Designing an antibody Fv against methylmalonyl-CoA epimerase

Target, methylmalonyl-CoA epimerase from the Bacteroidota/Chlorobiota group: MHRINHIGVAVRSLGTSADLFARLFGAPPAHTEHVEEQRADIAFFPVGGSSVELIESTAPDSAIAKFIAKRGEGIHHICLEVSDIDGEIARLKGLGFVFVNDVPGDGGHGMRVAFLHPSSTNGVLVELCEPMSGAAVP

Starting Fv, with heavy and light chains each numbered sequentially: VH: QVQLVQSGAEVKKPGSSVKVSCKTSGGSFSPYPVNWVRQAPGQGPEWMGRVIPRHDEINYAQKFQGRITITADKSTSTAYMELSSLTSEDTAIYYCARGKGIVGGFSFEYWGQGTLVTVSS VL: QSVLTQPPSASGTPGQRVTISCSGSSSNIGLTRPNWYQHLPGTAPKLLMSSWGERPSGVPARFSGSKSGTSASLAISGLRSEDEADYYCASLEDNLNTLVFGGGTKLTVL

Here is the predicted structure of the unmutated complex.
Amino acid sequence: MHRINHIGVAVRSLGTSADLFARLFGAPPAHTEHVEEQRADIAFFPVGGSSVELIESTAPDSAIAKFIAKRGEGIHHICLEVSDIDGEIARLKGLGFVFVNDVPGDGGHGMRVAFLHPSSTNGVLVELCEPMSGAAVP
Amino acid sequence: QVQLVQSGAEVKKPGSSVKVSCKTSGGSFSPYPVNWVRQAPGQGPEWMGRVIPRHDEINYAQKFQGRITITADKSTSTAYMELSSLTSEDTAIYYCARGKGIVGGFSFEYWGQGTLVTVSS
Amino acid sequence: QSVLTQPPSASGTPGQRVTISCSGSSSNIGLTRPNWYQHLPGTAPKLLMSSWGERPSGVPARFSGSKSGTSASLAISGLRSEDEADYYCASLEDNLNTLVFGGGTKLTVL
Repeated sequence: MHRINHIGVAVRSLGTSADLFARLFGAPPAHTEHVEEQRADIAFFPVGGSSVELIESTAPDSAIAKFIAKRGEGIHHICLEVSDIDGEIARLKGLGFVFVNDVPGDGGHGMRVAFLHPSSTNGVLVELCEPMSGAAVP
Repeated sequence: QVQLVQSGAEVKKPGSSVKVSCKTSGGSFSPYPVNWVRQAPGQGPEWMGRVIPRHDEINYAQKFQGRITITADKSTSTAYMELSSLTSEDTAIYYCARGKGIVGGFSFEYWGQGTLVTVSS
Repeated sequence: QSVLTQPPSASGTPGQRVTISCSGSSSNIGLTRPNWYQHLPGTAPKLLMSSWGERPSGVPARFSGSKSGTSASLAISGLRSEDEADYYCASLEDNLNTLVFGGGTKLTVL
């Protein structure tokens, strides 16, 4: 684990929440994008080499929508940056951690990603991300 | 390019209602707040309210609470503003407006052409 | 009565610098930089400065905004005859879901 890459925050509306967090950080989001795989729109706030990501669902049955329906708005997941995601998956499985998926998927921006199941992490959804050559986090 | 096209001018009697439409073309509609702003002769603009079509999330300015209804129809990419119990003080140009992106939705880069509503007997 | 107070008029000659003030409160400008709009008769209003302090594409660099405490200013340098218009400030309220406007400033270019 090299660092926290980002913290994902589930919100009902980017239009409202981005103004709130811009006030908190004293700066606008660096950018927004649509992530089809997550059926979400995301606003990115860089903080000390890491990012706070506000995530709005674009569909009523997305993971973000289900999270909000159960728990309200709040921290959805923590993403940890790793240099070798396949090696980290193998290591963590050997220690008894459970994965939602153990074959890395496309996380956008040249990132490969995998999720630990919260059952083995005290209810915290943990994402692993591996940057590909030339990929950068704001 | 995004365009907001409003319904035509209207002449109304006191006590009646008016419903102004705002159709979005040349871009997506659902995630973007659509705002309503009016300007009466000799006065500054007034923000009246907004709708976020994706969530049917609606906010009204307190001044218009009880007489304003804002709705959105995602199937036609059209927002509506209805103002009831009209008086001569409601004579104004009514605009719809929105921001360029999903965020910064109160910095209005896109404006409709305006709809003149005249309230007279 | 507007929540944001602007002078009702301003004037200048071509080439001069003119400022237009906007006075608010701790619940609006004190928290968030205002937007600025130019309004020419017969056209829709035009955004000059966003609440992020950015000029939209196509807005000349001679337009600039500043904020201090609960007040803000729009500055127009190198004044041109085409700048003759109404100018409005607008600010997000502390509840993050309502917008308030100034009463406007009519700028005359002599």

Nothing here is measured in a lab: structures and outcomes alike are computed predictions.

What happens when the starting design takes heavy E57S/I102Q and light L92Y? Prediction: The variant ranks far lower. Heavy I102 originally rests against target L14 and D41, light L92 against target D19, and heavy E57 grazes target S13 and T16. The variant cannot be placed reliably, so its contacts are unknown, and the starting sequence remains the working design.

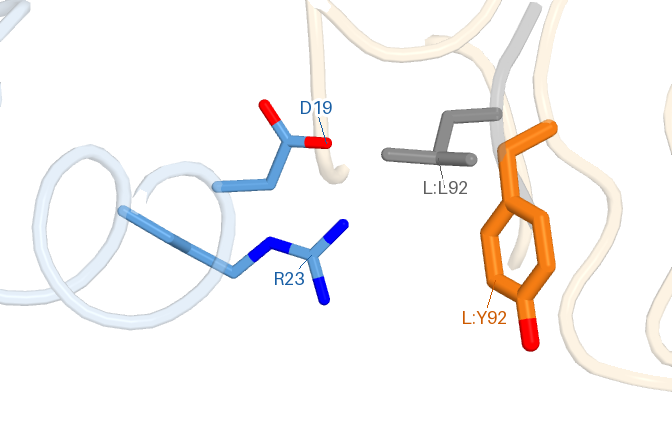
Light L92Y near target D19 and R23, laid onto the earlier design's pose, with the old side chain gray, the new one orange and target residues blue. Here and below, any dashes link polar atoms that lie close in one sampled model; some don't hold up in repeat predictions, and the text doesn't count them.

How does heavy R54K/F106V with light L92F fare? Prediction: The modelled interface deteriorates sharply. In the working design, heavy R54 in CDR-H2 forms salt bridges with target D41 and E56, while heavy F106 and light L92 lie near target D19. Lysine keeps the charge but may not span two carboxylates as arginine can. With three mutations and no dependable pose, that is only a guess.

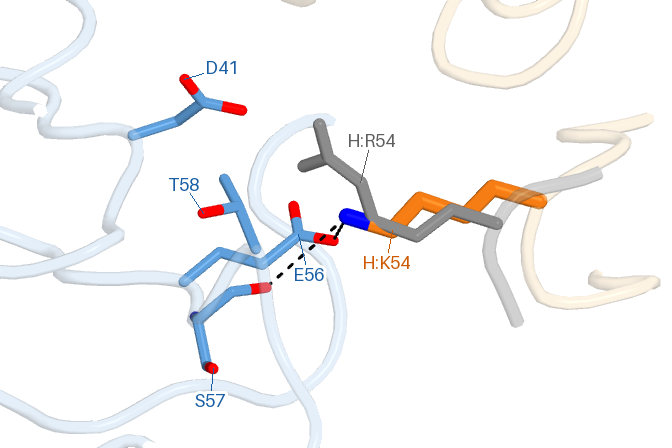
Heavy R54K beside target D41, E56 and T58.

What about heavy R54G with light D94G? Prediction: The pair is predicted to be severely damaging. Glycine removes the side chain that pairs with target D41 and E56 and leans on target T58, whereas light D94 only brushes target R23. No trustworthy pose emerges, but the arginine seems the likelier loss.

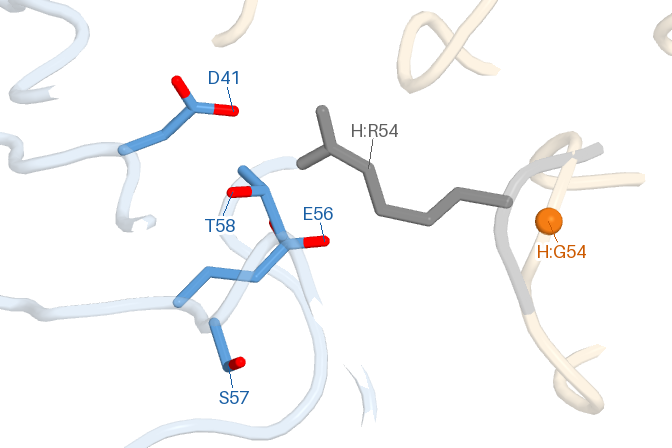
Heavy R54G beside target D41, E56 and T58.

What does heavy G99K/I102F do in CDR-H3? Prediction: The modelled interface improves, and this becomes the working design. Heavy F102 keeps the isoleucine's contacts with target L14 and D41 and extends to target T32 and E33. Heavy V103 now reaches target A43, and heavy G104 makes a backbone hydrogen bond with target L14. The broad ring plausibly covers this patch better, though heavy K99, which has no stable target contact, could contribute indirectly.

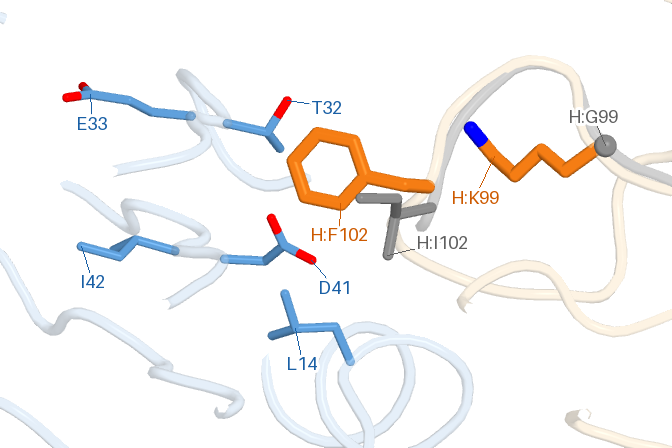
Heavy G99K/I102F with target L14, T32, E33 and D41.

How does the same loop respond to heavy F102P/V103L? Prediction: The variant ranks lower and is dropped. Heavy P102 meets only target H31, giving up the ring's contacts. Heavy L103 retains target L14 but loses target A18, T32 and A43, and the backbone bond from heavy G104 disappears. Proline is small and constrains the backbone, so it may reshape the loop as well as cover less surface.

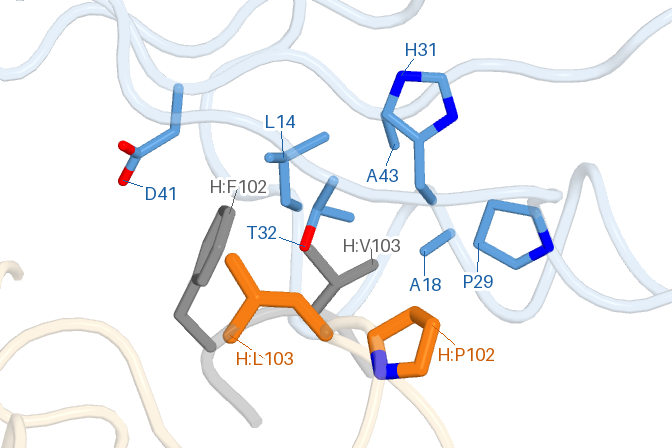
Heavy F102P/V103L among target L14, A18, H31, T32, D41 and A43.

What follows from light T32K/L92Q? Prediction: The modelled interface deteriorates greatly. Light T32 in CDR-L1 hydrogen-bonds to target R23, and light L92 in CDR-L3 sits against target D19. Lysine would put a positive charge beside the arginine, and glutamine would replace a nonpolar contact. Either could matter, but the variant's placement is too uncertain to tell.

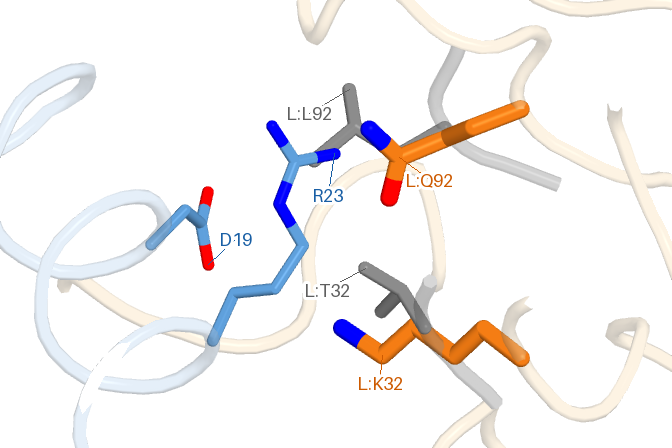
Light T32K/L92Q near target D19 and R23.

Where does heavy F102P with light T32L rank? Prediction: It ranks lower than the working design. The proline merely skims target L14 and G15. Light L32, whose side chain cannot hydrogen-bond, trades the bond with target R23 for a contact with target A27. Both chains give something up, so neither mutation can be singled out.

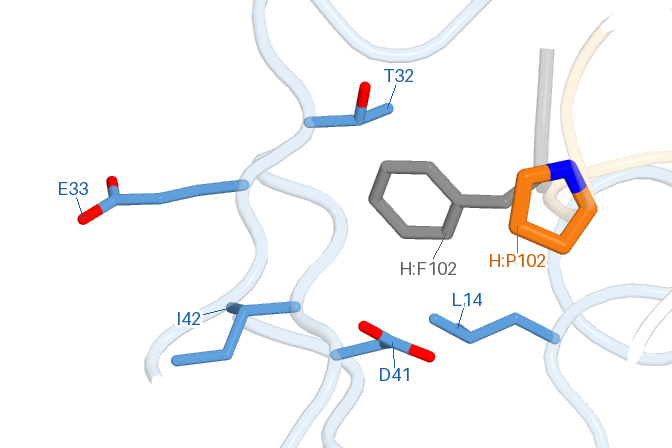
Heavy F102P near target L14, T32, E33 and D41.

What is the effect of heavy G101S with light T32Q? Prediction: The pair is predicted to be advantageous and joins the working design. Light Q32 preserves the hydrogen bond to target R23, and the backbone of light L92 adds another. Heavy S101 has no lasting target contact, yet neighboring heavy F102 and G105 gain backbone bonds with target G15. Serine may steady the loop while glutamine suits the arginine, but their shares cannot be separated.

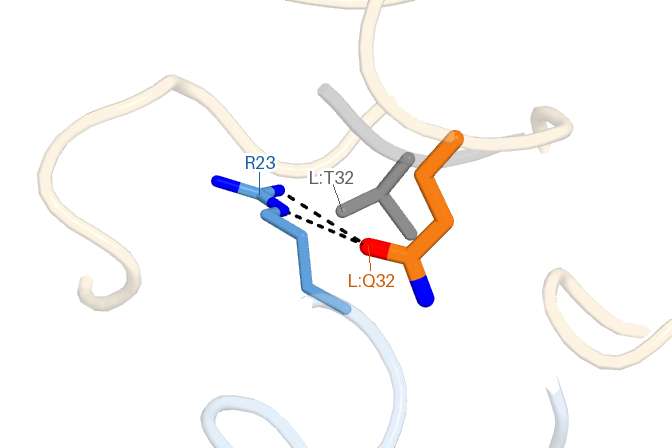
Light T32Q beside target R23.

What comes of heavy R54K/G104F/G105H? Prediction: The variant ranks much lower, with no credible placement on the target. Beforehand, heavy G104 bonds through its backbone to target L14, and heavy G105 to target G15 and D19. Such a close approach to a helix probably leaves little room for rings, although replacing heavy R54 could also be responsible.

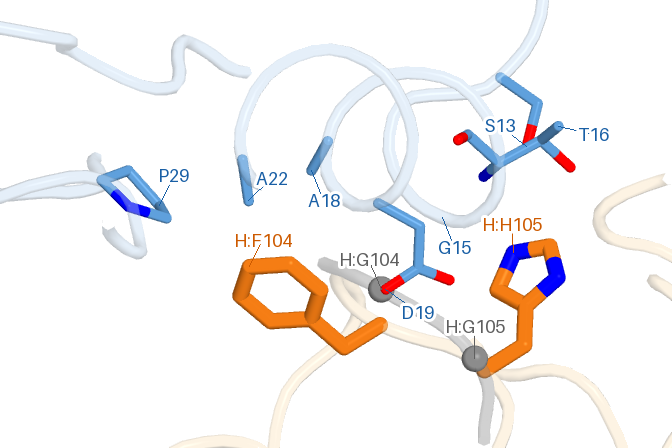
Heavy G104F/G105H near target G15, T16, A18, D19 and A22.

How does light Q32L/E93D compare? Prediction: It is predicted to be highly damaging. Both positions lose hydrogen bonds to target R23, one from the glutamine and one from the backbone of light E93. Heavy V103 also lets go of target L14 and T32. The polar contacts around the arginine may help position the whole Fv.

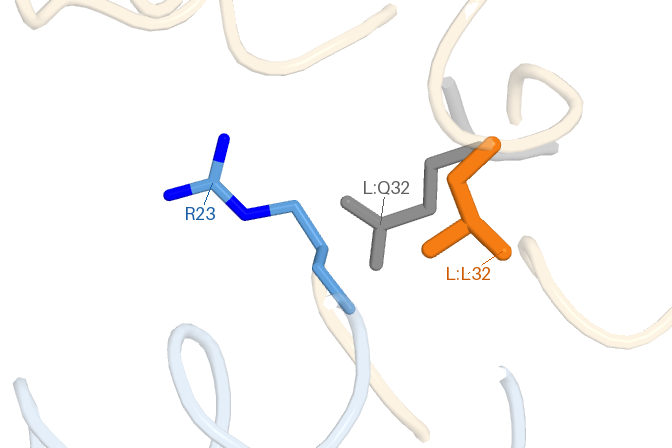
Light Q32L beside target R23.

What do heavy I52L/G105A do together? Prediction: The modelled interface deteriorates, so the working design stands. Heavy A105 keeps the backbone bonds to target G15 and D19, and heavy 52 remains a marginal contact. In CDR-H2, however, heavy H55 stops resting on target R12 and S13, and heavy E57 loses a hydrogen bond to target T16. New bonds form elsewhere, so the contacts explain the result only partly.

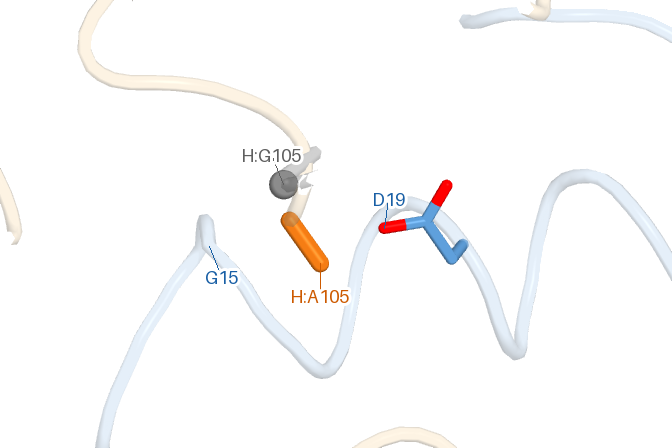
Heavy G105A beside target G15 and D19.

How does heavy S28T/V103T with light L96I perform? Prediction: It ranks higher, and all three mutations are carried forward. Heavy T103 shifts from target L14 and T32 to target H31, while light I96 settles against target T16 and L20 rather than D19, L20 and R23. Heavy P33 and I52 close onto target G15, although heavy F102 loses its backbone bond there. Heavy T28 stays off the interface. A better overall seating may explain the gain.

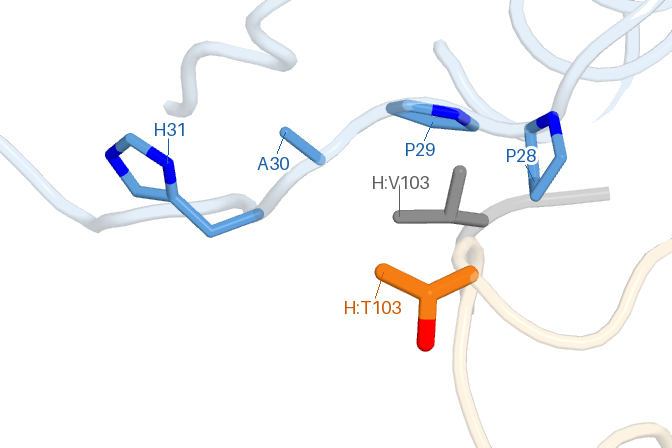
Heavy V103T near target P29, A30 and H31, with the old binder laid onto the new pose.

What results from heavy F102Y with light D94T/I96F? Prediction: The combination is predicted to be damaging and is set aside. Tyrosine matches phenylalanine's contacts with target L14, G15, A18 and T32, and light 94 still just grazes target R23. Light F96 leaves target T16 and takes up target D19 and R23, while heavy E57 loses a hydrogen bond to target S13. These modest changes offer no clear cause.

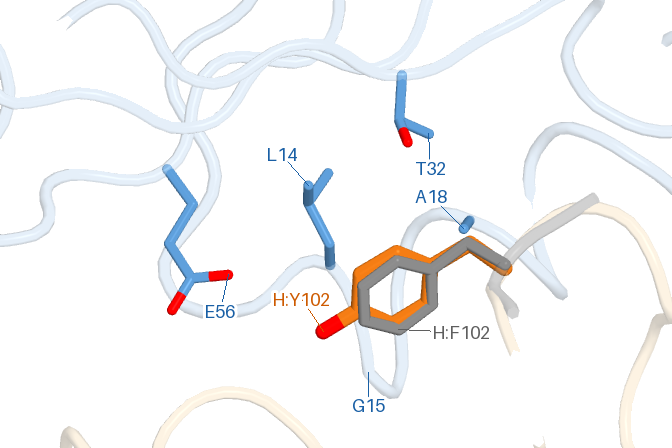
Heavy F102Y with target L14, G15, A18 and T32.

What happens with heavy P33R/H55P/K99D? Prediction: The variant ranks far lower and cannot be positioned with any certainty. In the working design, heavy P33 lies against target G15, heavy H55 hydrogen-bonds to target E56 and the backbone of target R12, and heavy K99 now forms a salt bridge with target D19. Crowding, lost hydrogen bonds and repulsion between aspartates are all plausible causes.

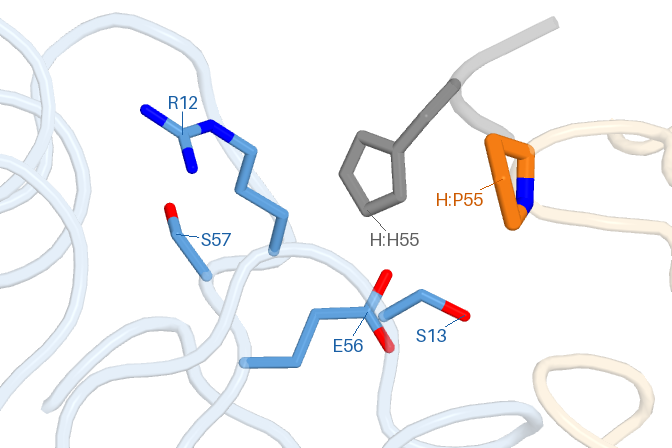
Heavy H55P beside target R12, S13 and E56.

And heavy E57I/K99R? Prediction: The modelled interface improves, giving a new working design. Heavy R99 keeps the salt bridge with target D19, and its guanidinium group may fit the carboxylate better. Heavy I57 gives up hydrogen bonds to target S13 and T16, so those appear dispensable here. The contacts alone do not account for the improvement.

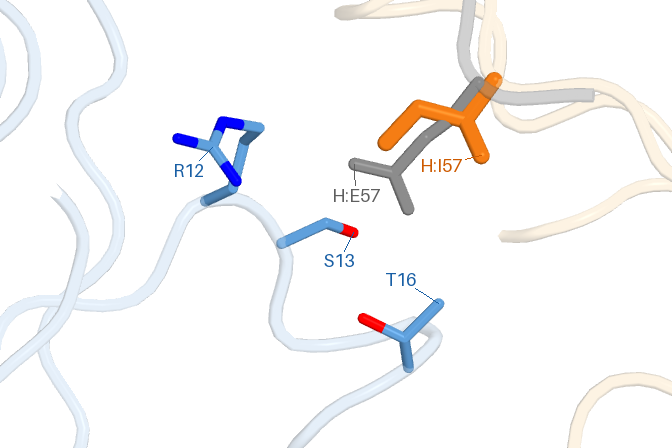
Heavy E57I near target R12, S13 and T16.

What is the outcome of heavy T103V with light Q32L/I96L? Prediction: The modelled interface deteriorates steeply, and the variant is not kept. Heavy T103 by now hydrogen-bonds to the side chain and backbone of target T32, which valine can only lean against. Light L32 touches target R23 without bonding, light L96 withdraws from target T16 and L20, and the salt bridge from heavy R99 to target D19 breaks. Both restored residues served in earlier working designs, so context or light Q32L probably matters.

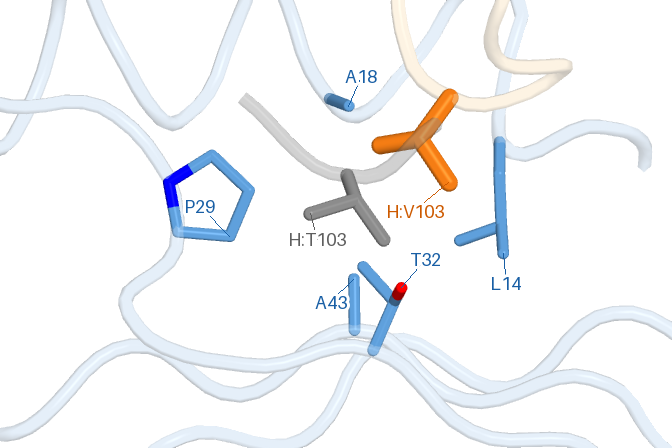
Heavy T103V near target L14, A18 and T32, with the old binder laid onto the new pose.

The best design overall carries heavy S28T/E57I/G99R/G101S/I102F/V103T and light T32Q/L96I. It ranks far higher than the start, and its interface is predicted with confidence.

Final sequence: VH: QVQLVQSGAEVKKPGSSVKVSCKTSGGTFSPYPVNWVRQAPGQGPEWMGRVIPRHDIINYAQKFQGRITITADKSTSTAYMELSSLTSEDTAIYYCARRKSFTGGFSFEYWGQGTLVTVSS VL: QSVLTQPPSASGTPGQRVTISCSGSSSNIGLQRPNWYQHLPGTAPKLLMSSWGERPSGVPARFSGSKSGTSASLAISGLRSEDEADYYCASLEDNINTLVFGGGTKLTVL

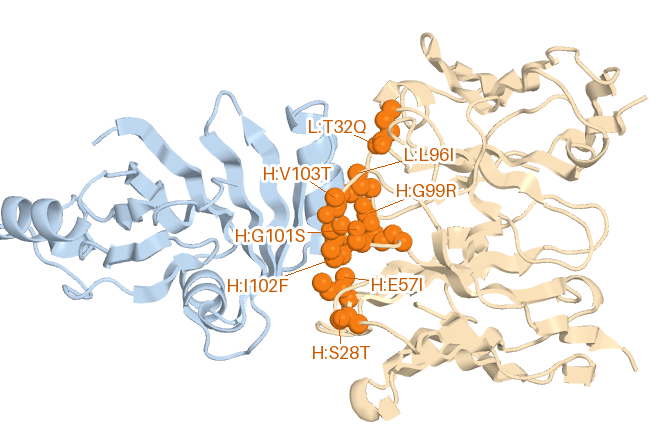
The final complex, with the target pale blue, the binder pale orange and the side chains that differ from the start as orange spheres.

For this target, the predictions favor positive charge opposite its acidic residues: heavy R54 for target D41 and E56, and heavy R99 for target D19. Heavy H55 adds hydrogen bonds to target E56 and the R12 backbone. The helix around target L14 and G15 suits close nonpolar contact from heavy P33, I52 and F102, with glycines at heavy 104 and 105 probably letting the loop approach. The hydroxyl of heavy T103 serves the strand at target T32.

On the light chain, the predictions favor a neutral hydrogen-bonding side chain at position 32, such as glutamine, to hold target R23 alongside the backbones of light 92 and 93. Aliphatic side chains fit at light 92, against target D19, and at light 96, against target T16 and L20.

The predictions argue against replacing heavy R54 or light L92, putting proline at heavy 102, enlarging heavy 104 or 105, making heavy 99 acidic, and placing leucine or lysine at light 32. Every variant combines several mutations, so each of these preferences is an inference.